The surface that this antibody Fv has to cover is awkward because it is so mixed. Helices carry lysines and arginines next to acidic residues, greasy side chains sit among them, and nearby loops and strands offer exposed backbone that can hydrogen-bond. A good binder must answer each charge with the right partner and still bury enough nonpolar surface. The target is a heavy-metal-associated domain-containing protein from Allomuricauda. Both the structures and the rankings described here are computed, not measured in a laboratory, so whether any of these designs really binds is unknown.

The target sequence: MSFLSKNIVPDTRGRIFTTNAETMDDLAEIKRQLLKMKGIDDVTIDHKKYPKELVVRTNRMVSVENIQKEVGKLGFDILSKGIFAI

The starting Fv, heavy chain then light chain: VH: QVQLQQSGAEVMKPGASVKISCKGTGYTSKAHVVEWVKQRPGHGLERIGEIIVRVGTTNYNEKFRGKATFTADKSSKTAYMQLSSLTSEDSAVYYCARISFLTLAFAYWGQGTSVTVSS VL: DVLMTQTPLSLPVSLGDQASISCRSSQSLVYSNTNTYLEWYLQKPGQSPKLLIYKVSNLASGVPDRFSGSGSGTDFTLKISRVEAEDLGVYYCFQRKNRPETFGGGTKLEIK

The two are predicted to dock like this:
């Protein structure tokens, strides 16, 4: 659905994103920046995947575009892999 | 091993500007986020802000906006902080620092740069 | 700004004593899922600060287990079970939840 493709709603499973950041240090900086966003509850890094993945959980609605903008401030890209962390 | 090497001590006159450097080595991060911390004698530690060396993006504690200006040289992984319109309040040791992925906390610190503003 | 208040400002001890340092934040540091990014640093004379504890209670690499951290919400404590000479210096708490991220005012651990 286009609303859920553009927005993360609270869900215990979280939302999976892929990123072109490759090192644990860069993934940690992405996590740190995302955790400062209003509504972000938790960020979990799955460094064993290619491309690298993050699971983002929220406690309110958060736009995917705002997450992409925050990661872009580090010079990386992040893309939603799906609507839910299925 | 991660190292942060800062430039040497500076003695400056009031009203001048000073630019201090922090060069990172041994760190695999492409973003290379460098954070700056001020320590005045008797006043403890204050975080000034950060620069993302890869892209030049900055974030300042509002208290230091207009006083501190961050720049960077991406190719040398060197961050710079310029302090303008120096007063005795700017006399301090200035540290650069970086987080580690294991802790998300300041695990790596430069050796500090002493800035002394004297008449 | 989140104010971080440390007590005491100075803590004189004898070697081998237990030491306890308090840090209180002006706002809750808990995320909604109970993660808390509260850190402790030690600065020895003439040295850069050194990370001791992250996320309230986790010891950083190389930190002896005589150090411990505890607390939640707004009230946090660093304890040293048996003070050694290498533990002397100034201890700072630091909050990483809210911009601007802020340090406590410091607690000087010193010999009586």
């Amino acid at each position: 659905m286009s609303f859920l493709s553009k927005n993360i709603v609270p869900d215990t499973r979280g939302r999976i994103f892929t990123t072109n950041a490759e090192t644990m240090d860069d993934l940690a900086e992405i996590k740190r920046q995302l955790l400062k966003m209003k509504g972000i509850d938790d960020v979990t890094i799955d460094h064993k995947k290619y491309p690298k993945e993050l699971v983002v959980r929220t406690n309110r609605m958060v736009s995917v575009e705002n997450i992409q903008k925050e990661v872009g401030k580090l010079g990386f890209d992040i893309l939603s892999k799906g609507i839910f962390a299925i | 091993q991660v190292q942060l090497q800062q430039s040497g001590a500076e003695v400056m006159k009031p009203g001048a500007s000073v630019k201090i450097s922090c060069k990172g080595t041994g760190y695999t991060s492409k973003a290379h986020v460098v954070e700056w911390v001020k320590q005045r004698p008797g006043h403890g530690l204050e975080r000034i802000g950060e620069i993302i060396v890869r892209v030049g993006t900055t974030n300042y504690n509002e208290k230091f906006r207009g006083k501190a200006t961050f720049t960077a040289d991406k190719s040398s992984k060197t961050a710079y902080m310029q302090l303008s319109s120096l007063t005795s309040e700017d006399s301090a040791v200035y540290y650069c620092a970086r987080i580690s992925f294991l802790t998300l906390a300041f695990a790596y610190w430069g050796q500090g740069t002493s800035v002394t503003v004297s008449s | 700004d989140v104010l971080m208040t440390q007590t005491p400002l100075s803590l004189p001890v004898s070697l081998g004593d237990q030491a306890s340092i308090s840090c209180r934040s002006s706002q809750s540091l808990v995320y909604s899922n109970t993660n808390t990014y509260l850190e402790w640093y030690l600065q020895k004379p003439g040295q850069s600060p050194k990370l001791l504890i992250y996320k309230v209670s986790n010891l950083a690499s190389g930190v002896p287990d005589r150090f411990s951290g505890s607390g939640s919400g707004t009230d946090f404590t660093l304890k040293i079970s048996r003070v050694e000479a290498e533990d002397l210096g100034v201890y700072y708490c630091f909050q990483r939840k809210n911009r601007p991220e802020t340090f406590g005012g410091g607690t000087k651990l010193e010999i009586k």

Binder residues are marked VH or VL and numbered sequentially along each chain, not by an antibody numbering scheme. In the starting model, VH CDR1 meets D26 and E29, VH CDR2 reaches L74, G75 and F76, VH CDR3 lies along the helix from M24 to R32, and VL covers L35, K36 and D41. Each trial changes one or two residues of the incumbent, the best design so far.

Trial 1 makes the substitution K30→P in VH CDR1, and it ranks far worse than the incumbent. K30 hydrogen-bonds to target D26 through its backbone, not its side chain. The model gives no reliable placement for the proline variant, so its contacts can't be read. Proline restricts the backbone, which plausibly disturbs a residue whose contact is made there. The incumbent stays.

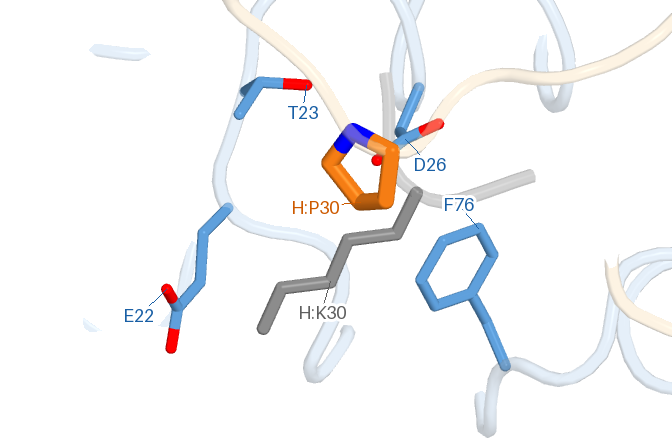
VH K30→P beside target D26 and F76, with the old side chain in gray, the new one in orange, target residues in blue, and the variant laid onto the earlier design's pose. Here and below, any dashes link polar atoms that lie close in one sampled model; some don't hold up in repeat predictions, and the text doesn't count them.

Trial 2 tests F101→M in VH CDR3. The variant falls far behind in the prediction, and the incumbent is kept. F101 rests against target M24 and D25. Methionine is also nonpolar, but it is flexible and has no aromatic ring, and the loss of that ring may be what matters. The variant's own pose is too uncertain to show what replaces the contact.

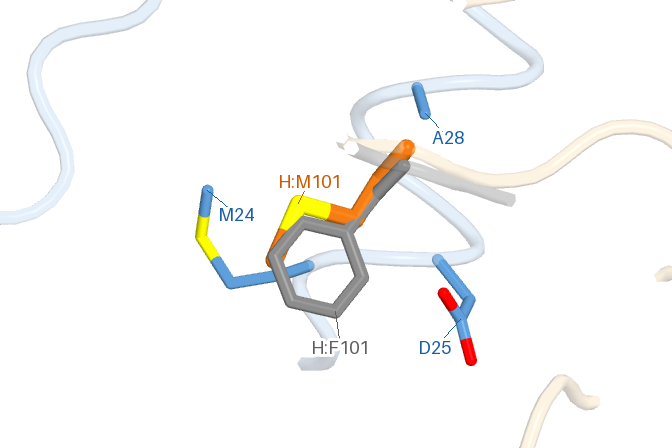
VH F101→M near target M24, D25 and A28.

Trial 3 returns to the first position with K30→R, and this time predicted binding is essentially unchanged. The backbone hydrogen bond to D26 survives, and the arginine side chain also lies against F76. Elsewhere, VL N33 loses its packing against D41. Arginine keeps lysine's positive charge, which probably explains why the swap is tolerated. With no gain in rank, the incumbent remains.

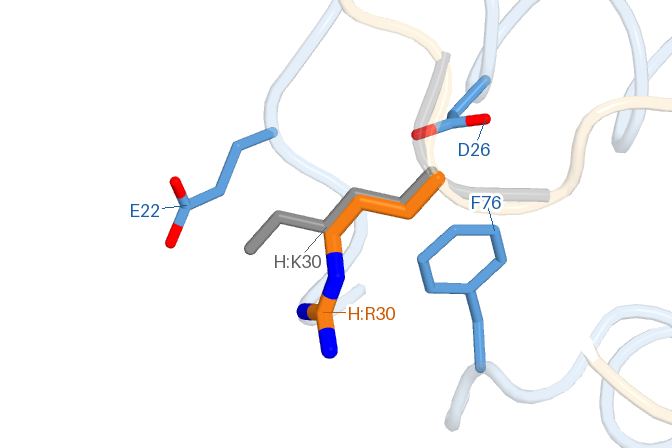
VH K30→R with target D26 and F76.

Trial 4 substitutes T57→N in VH CDR2, and the variant ranks better, becoming the new incumbent. T57 makes almost no contact with target K73, whereas the N57 side chain hydrogen-bonds to K73's backbone. Asparagine's longer, more polar side chain likely suits this exposed stretch of backbone. The model also shifts in VL: E101 now packs against K36, while N33 loses contacts with D41.

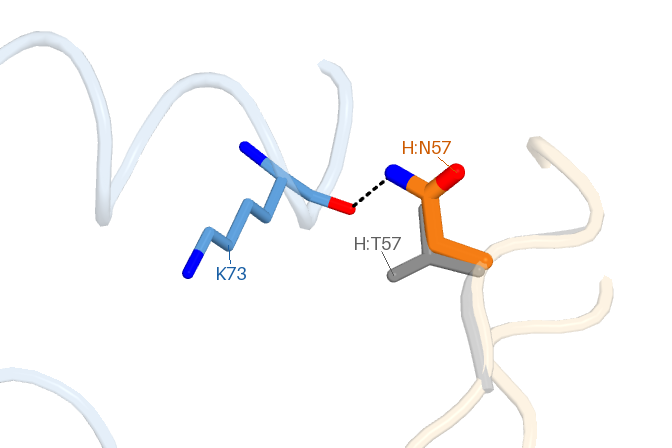
VH T57→N at target K73.

Trial 5 combines S29→A in VH CDR1 with I99→N in VH CDR3, and the pair is predicted to be badly damaging. In the incumbent, the S29 side chain hydrogen-bonds to D26, and I99 lies against E29 and R32. Alanine can't make a side-chain hydrogen bond, and asparagine gives up nonpolar surface, so either change could hurt. The trial doesn't separate them, and the variant's pose is unreliable. The incumbent holds.

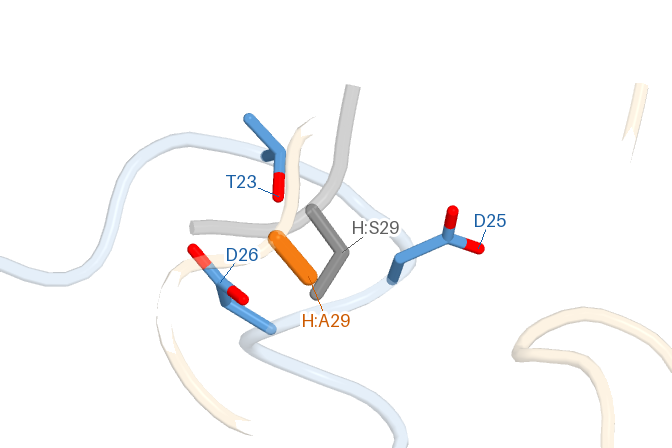
VH S29→A near target T23, D25 and D26.

Trial 6 changes S29 alone, this time S29→K, and again the result ranks far worse. Lysine's positive charge might seem a fair match for acidic D25 and D26, yet the prediction gives it no credit. One possible reason is size: lysine is much bulkier than the serine that hydrogen-bonds to D26 here. No dependable pose is available to test that idea, and the incumbent is unchanged.

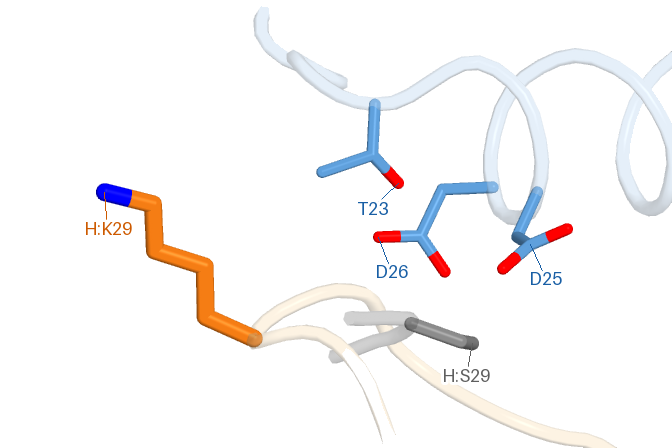
VH S29→K near target D25 and D26, with the variant laid onto the earlier design's pose.

Trial 7 pairs L104→F in VH CDR3 with Y31→L in VL CDR1. Together they come out behind the incumbent, which stays. F104 actually widens its contact, from A28 and K31 to include R32 and L35. On the other side, Y31 had a side-chain hydrogen bond to L35's backbone and packing against L35, and L31 keeps neither. Losing the tyrosine's polar group may outweigh the added contact, but the two effects are not isolated.

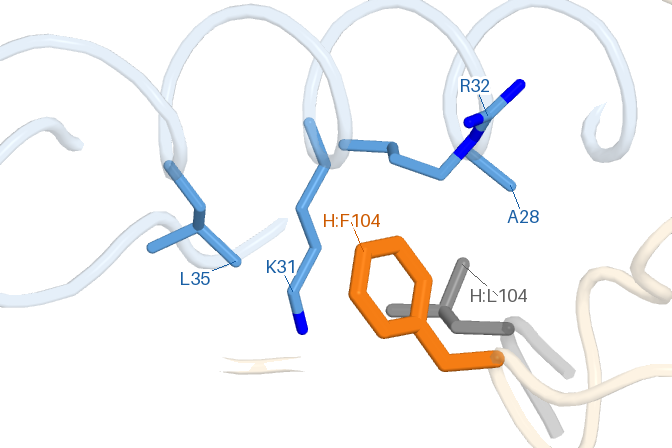
VH L104→F near target A28, K31, R32 and L35.

Trial 8 places V55→T in VH CDR2, and the variant ranks far better, so it becomes the incumbent. V55 only touches L74. T55 still does, adds contact with K73, and hydrogen-bonds through its side chain to K73's backbone. Its neighbors I52 and N57 also press against K73 in the new model. Threonine is close to valine in size but has a hydroxyl, a likely reason for the gain.

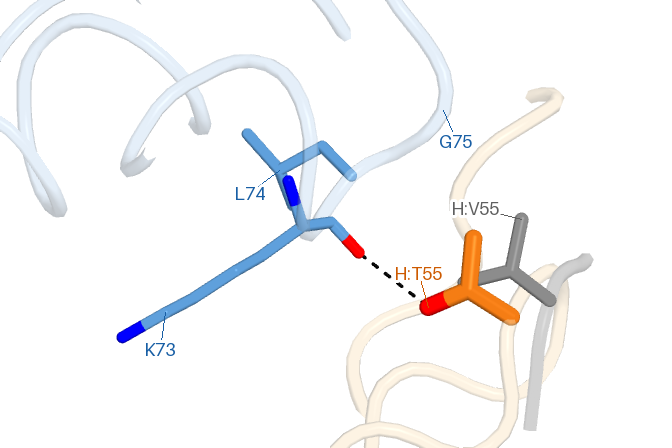
VH V55→T with target K73, L74 and G75.

Trial 9 joins I52→V in VH CDR2 to E101→K in VL CDR3, and predicted binding is greatly reduced. I52 packs against K73 and L74, while E101 forms a salt bridge with K36. Valine is only slightly smaller than isoleucine, but the lysine puts a positive charge where a negative one met K36. That reversal is the more obvious suspect, though the trial can't confirm it and gives no trustworthy pose. The incumbent stands.

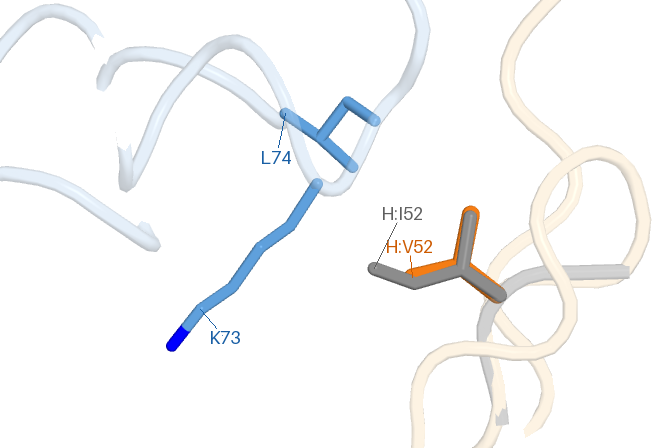
VH I52→V at target K73 and L74, with the variant laid onto the earlier design's pose.

Trial 10 alters VL CDR1 with S32→D, which ranks far worse. S32 hydrogen-bonds to D41 through both its backbone and its side chain. In the variant those bonds are gone, and D32 sits close to D42, negative beside negative. Charge repulsion is a reasonable explanation, and the incumbent is retained.

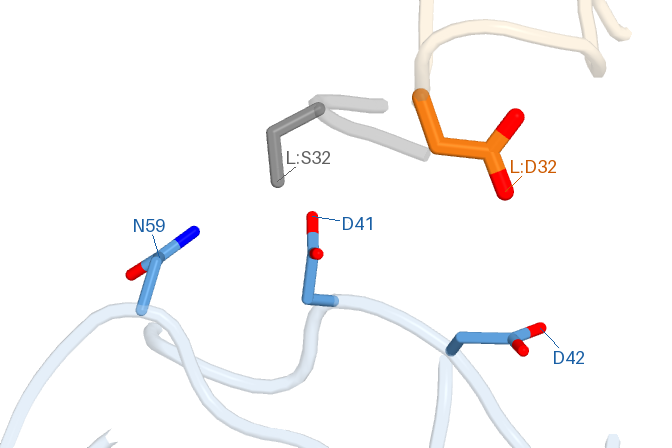
VL S32→D near target D41, D42 and N59.

Trial 11 sets T55→L in VH alongside S32→K in VL, and the combination is predicted to weaken binding by a large margin. L55 still packs against K73, now with G75 in place of L74, but loses the hydrogen bond to K73's backbone. K32 makes little contact with D41 despite its opposite charge. Contacts by VH R54, VH N57 and VL Y31 thin out too. Lost polar contacts on both chains fit the result, without showing which substitution costs more. The incumbent carries on.

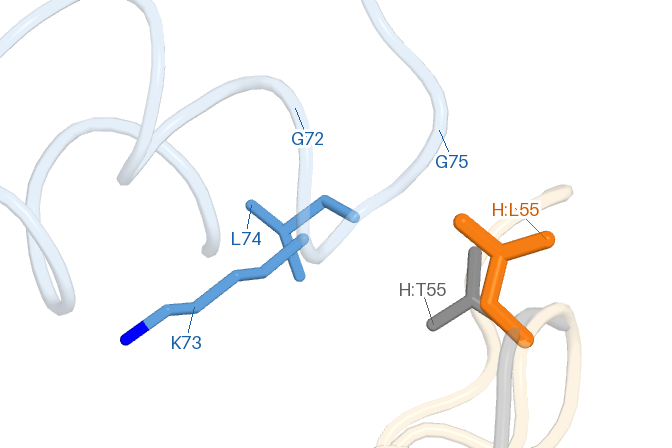
VH T55→L with target K73, L74 and G75.

Trial 12 brings together R54→K in VH CDR2 and Y37→W in VL CDR1, and it ranks far worse. K54 keeps the side-chain hydrogen bond to G75's backbone but no longer reaches F76, while W37 still rests against L35, as Y37 did. VH A31 even gains contact with F76. These modest changes do not account for so large a drop, and the incumbent is kept.

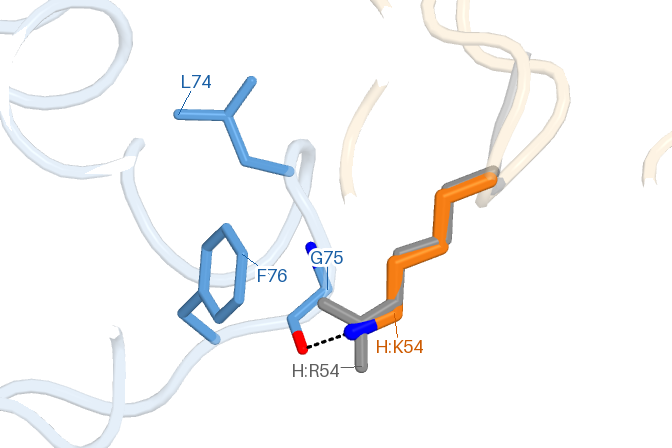
VH R54→K with target L74, G75 and F76.

Trial 13 makes two substitutions in VH CDR2, I52→N and R54→E, and falls far behind the incumbent, which remains. I52 supplies nonpolar contact with K73 and L74, and R54 hydrogen-bonds to G75's backbone while covering F76. The pair swaps a greasy side chain for a polar one and reverses a charge next to K73. Either could be harmful, but the variant's pose is too uncertain to tell.

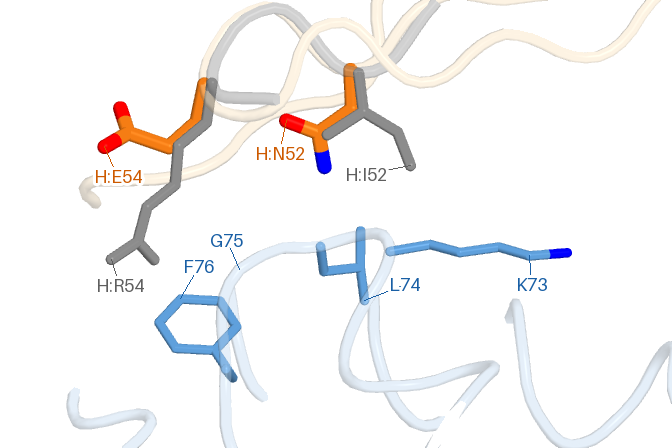
VH I52→N and R54→E near target K73, L74, G75 and F76, with the variant laid onto the earlier design's pose.

Trial 14 revisits VH CDR3 with F101→Y, and the variant ranks level with the incumbent. Y101 keeps the contacts with M24 and D25, and VL E101 gains some packing against K36. Since tyrosine retains the aromatic ring, it is no surprise that the change is tolerated. The added hydroxyl brings no new contact of its own, and the incumbent stays.

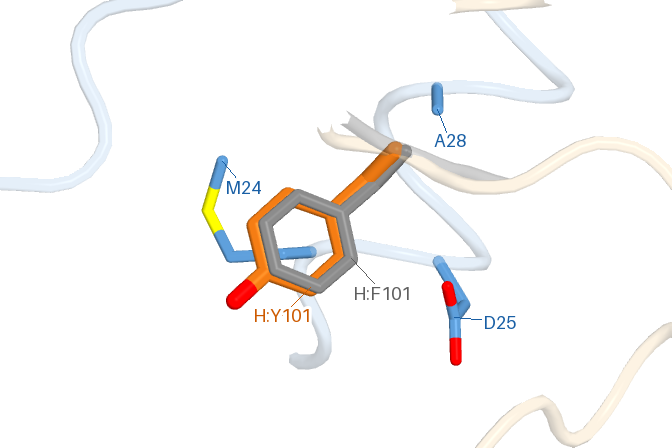
VH F101→Y near target M24, D25 and A28.

Trial 15 changes neighbors in VL CDR3, R96→W and K97→R. The pair comes out ahead in the prediction and becomes the incumbent. R96 sat close to R32, positive beside positive; W96 instead packs across R32, L35 and K36. K97 had no steady contact, while the R97 side chain hydrogen-bonds to the backbone of L35 and I40. VH contacts rearrange as well: E35 and E50 lose their salt bridges with R32, and R98 gains one with E29. Removing a charge clash and adding aromatic surface probably helps, but the share owed to each substitution is unknown.

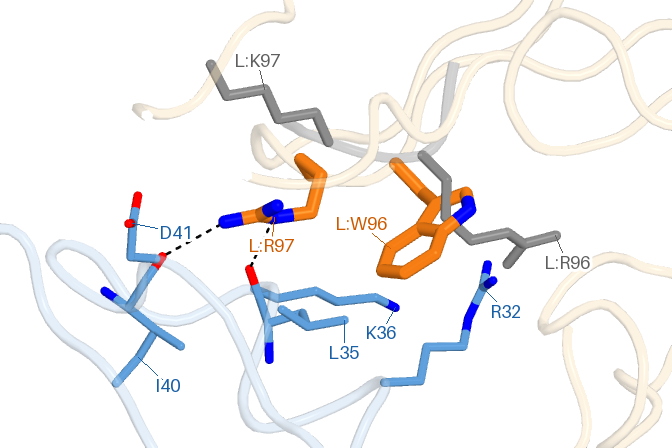
VL R96→W and K97→R with target R32, L35, K36 and I40.

Trial 16 tries V33→S in VH CDR1, and predicted binding is about the same. V33 packs against E29; S33 meets the same residue through a backbone hydrogen bond, and nearby S29 gains a hydrogen bond to E29. Against that, E50 loses its salt bridge with K36 and I52 its contact with K73. Gains and losses may roughly cancel. The incumbent is not displaced.

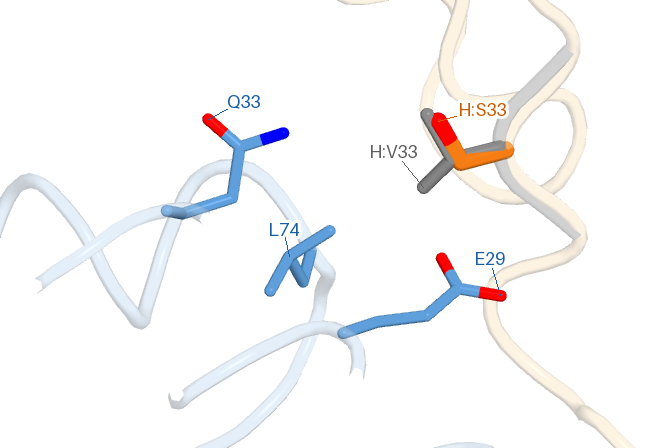
VH V33→S near target E29, Q33 and L74.

Trial 17 couples L104→V in VH with E101→V in VL, and the result is predicted to be tolerated, with no clear change in rank. V104 keeps the backbone hydrogen bond to R32 and packs there, but gives up A28 and K31. V101 loses the salt bridge with K36 and finds no steady partner. New contacts appear elsewhere, including hydrogen bonds from VL N35 and Y37 to D42, which may compensate. The incumbent stays.

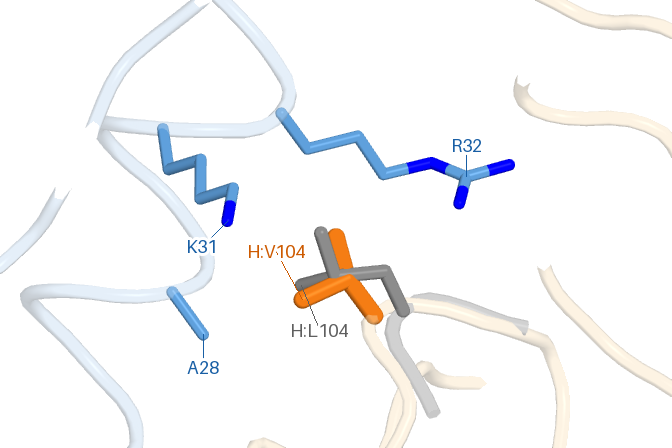
VH L104→V near target A28, K31 and R32.

Trial 18 combines E50→D in VH CDR2 with R97→Q in VL CDR3, and it too ranks about level. D50, one carbon shorter, loses the hydrogen bond to Q33 and the salt bridge with K36. Q97 drops the contacts that R97 made with L35 and I40. The contacts alone would suggest a penalty, and they do not explain why none is predicted. The incumbent is kept.

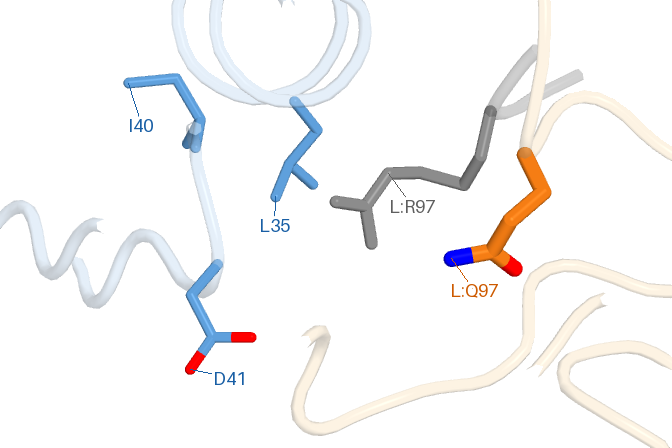
VL R97→Q near target L35, I40 and D41.

The best design overall is therefore the one from trial 15, carrying T57→N and V55→T in VH with R96→W and K97→R in VL. It ranks far better than the starting design in the prediction. Its full sequence: VH: QVQLQQSGAEVMKPGASVKISCKGTGYTSKAHVVEWVKQRPGHGLERIGEIIVRTGNTNYNEKFRGKATFTADKSSKTAYMQLSSLTSEDSAVYYCARISFLTLAFAYWGQGTSVTVSS VL: DVLMTQTPLSLPVSLGDQASISCRSSQSLVYSNTNTYLEWYLQKPGQSPKLLIYKVSNLASGVPDRFSGSGSGTDFTLKISRVEAEDLGVYYCFQWRNRPETFGGGTKLEIK

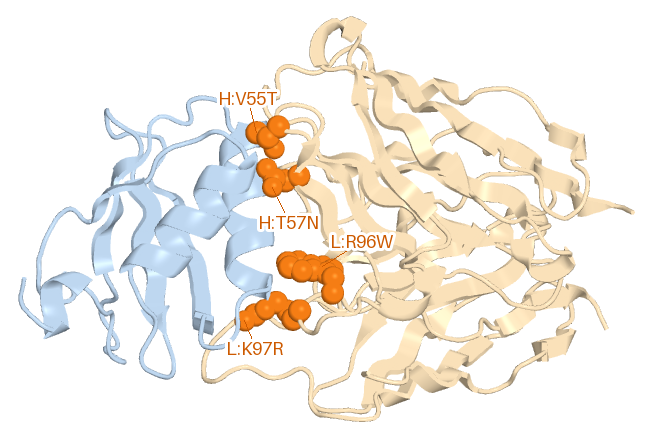
The whole final complex, with the target in pale blue, the binder in pale orange, and the side chains that differ from the start as orange spheres.

What does this target want from a binder? Along VH CDR2, the predictions favor small or medium polar side chains that reach K73's backbone: threonine at 55 and asparagine at 57. Beside them, I52 and R54 look worth keeping, since every trial that changes either one ranks far worse, though always with a second substitution. In VH CDR1, serine at 29 is favored; lysine fails there alone, and alanine fails in company. Position 30 accepts lysine or arginine but not proline, and 33 accepts valine or serine.

In VH CDR3, position 101 calls for an aromatic ring facing M24 and D25, with phenylalanine and tyrosine ranking alike and methionine far behind. In VL, a small, uncharged serine at 32 suits D41; aspartate there is predicted to be damaging, and lysine fares no better in a double change. The W96 and R97 pair is favored over two positive residues, although R97's own contacts may be dispensable. The salt bridges to K36 from VH E50 and VL E101 also look less essential than they appear, since paired trials that remove each one hold their rank. The safest course is to avoid placing like charges together, to keep the polar groups that reach exposed backbone, and to treat any lesson from a double substitution as provisional.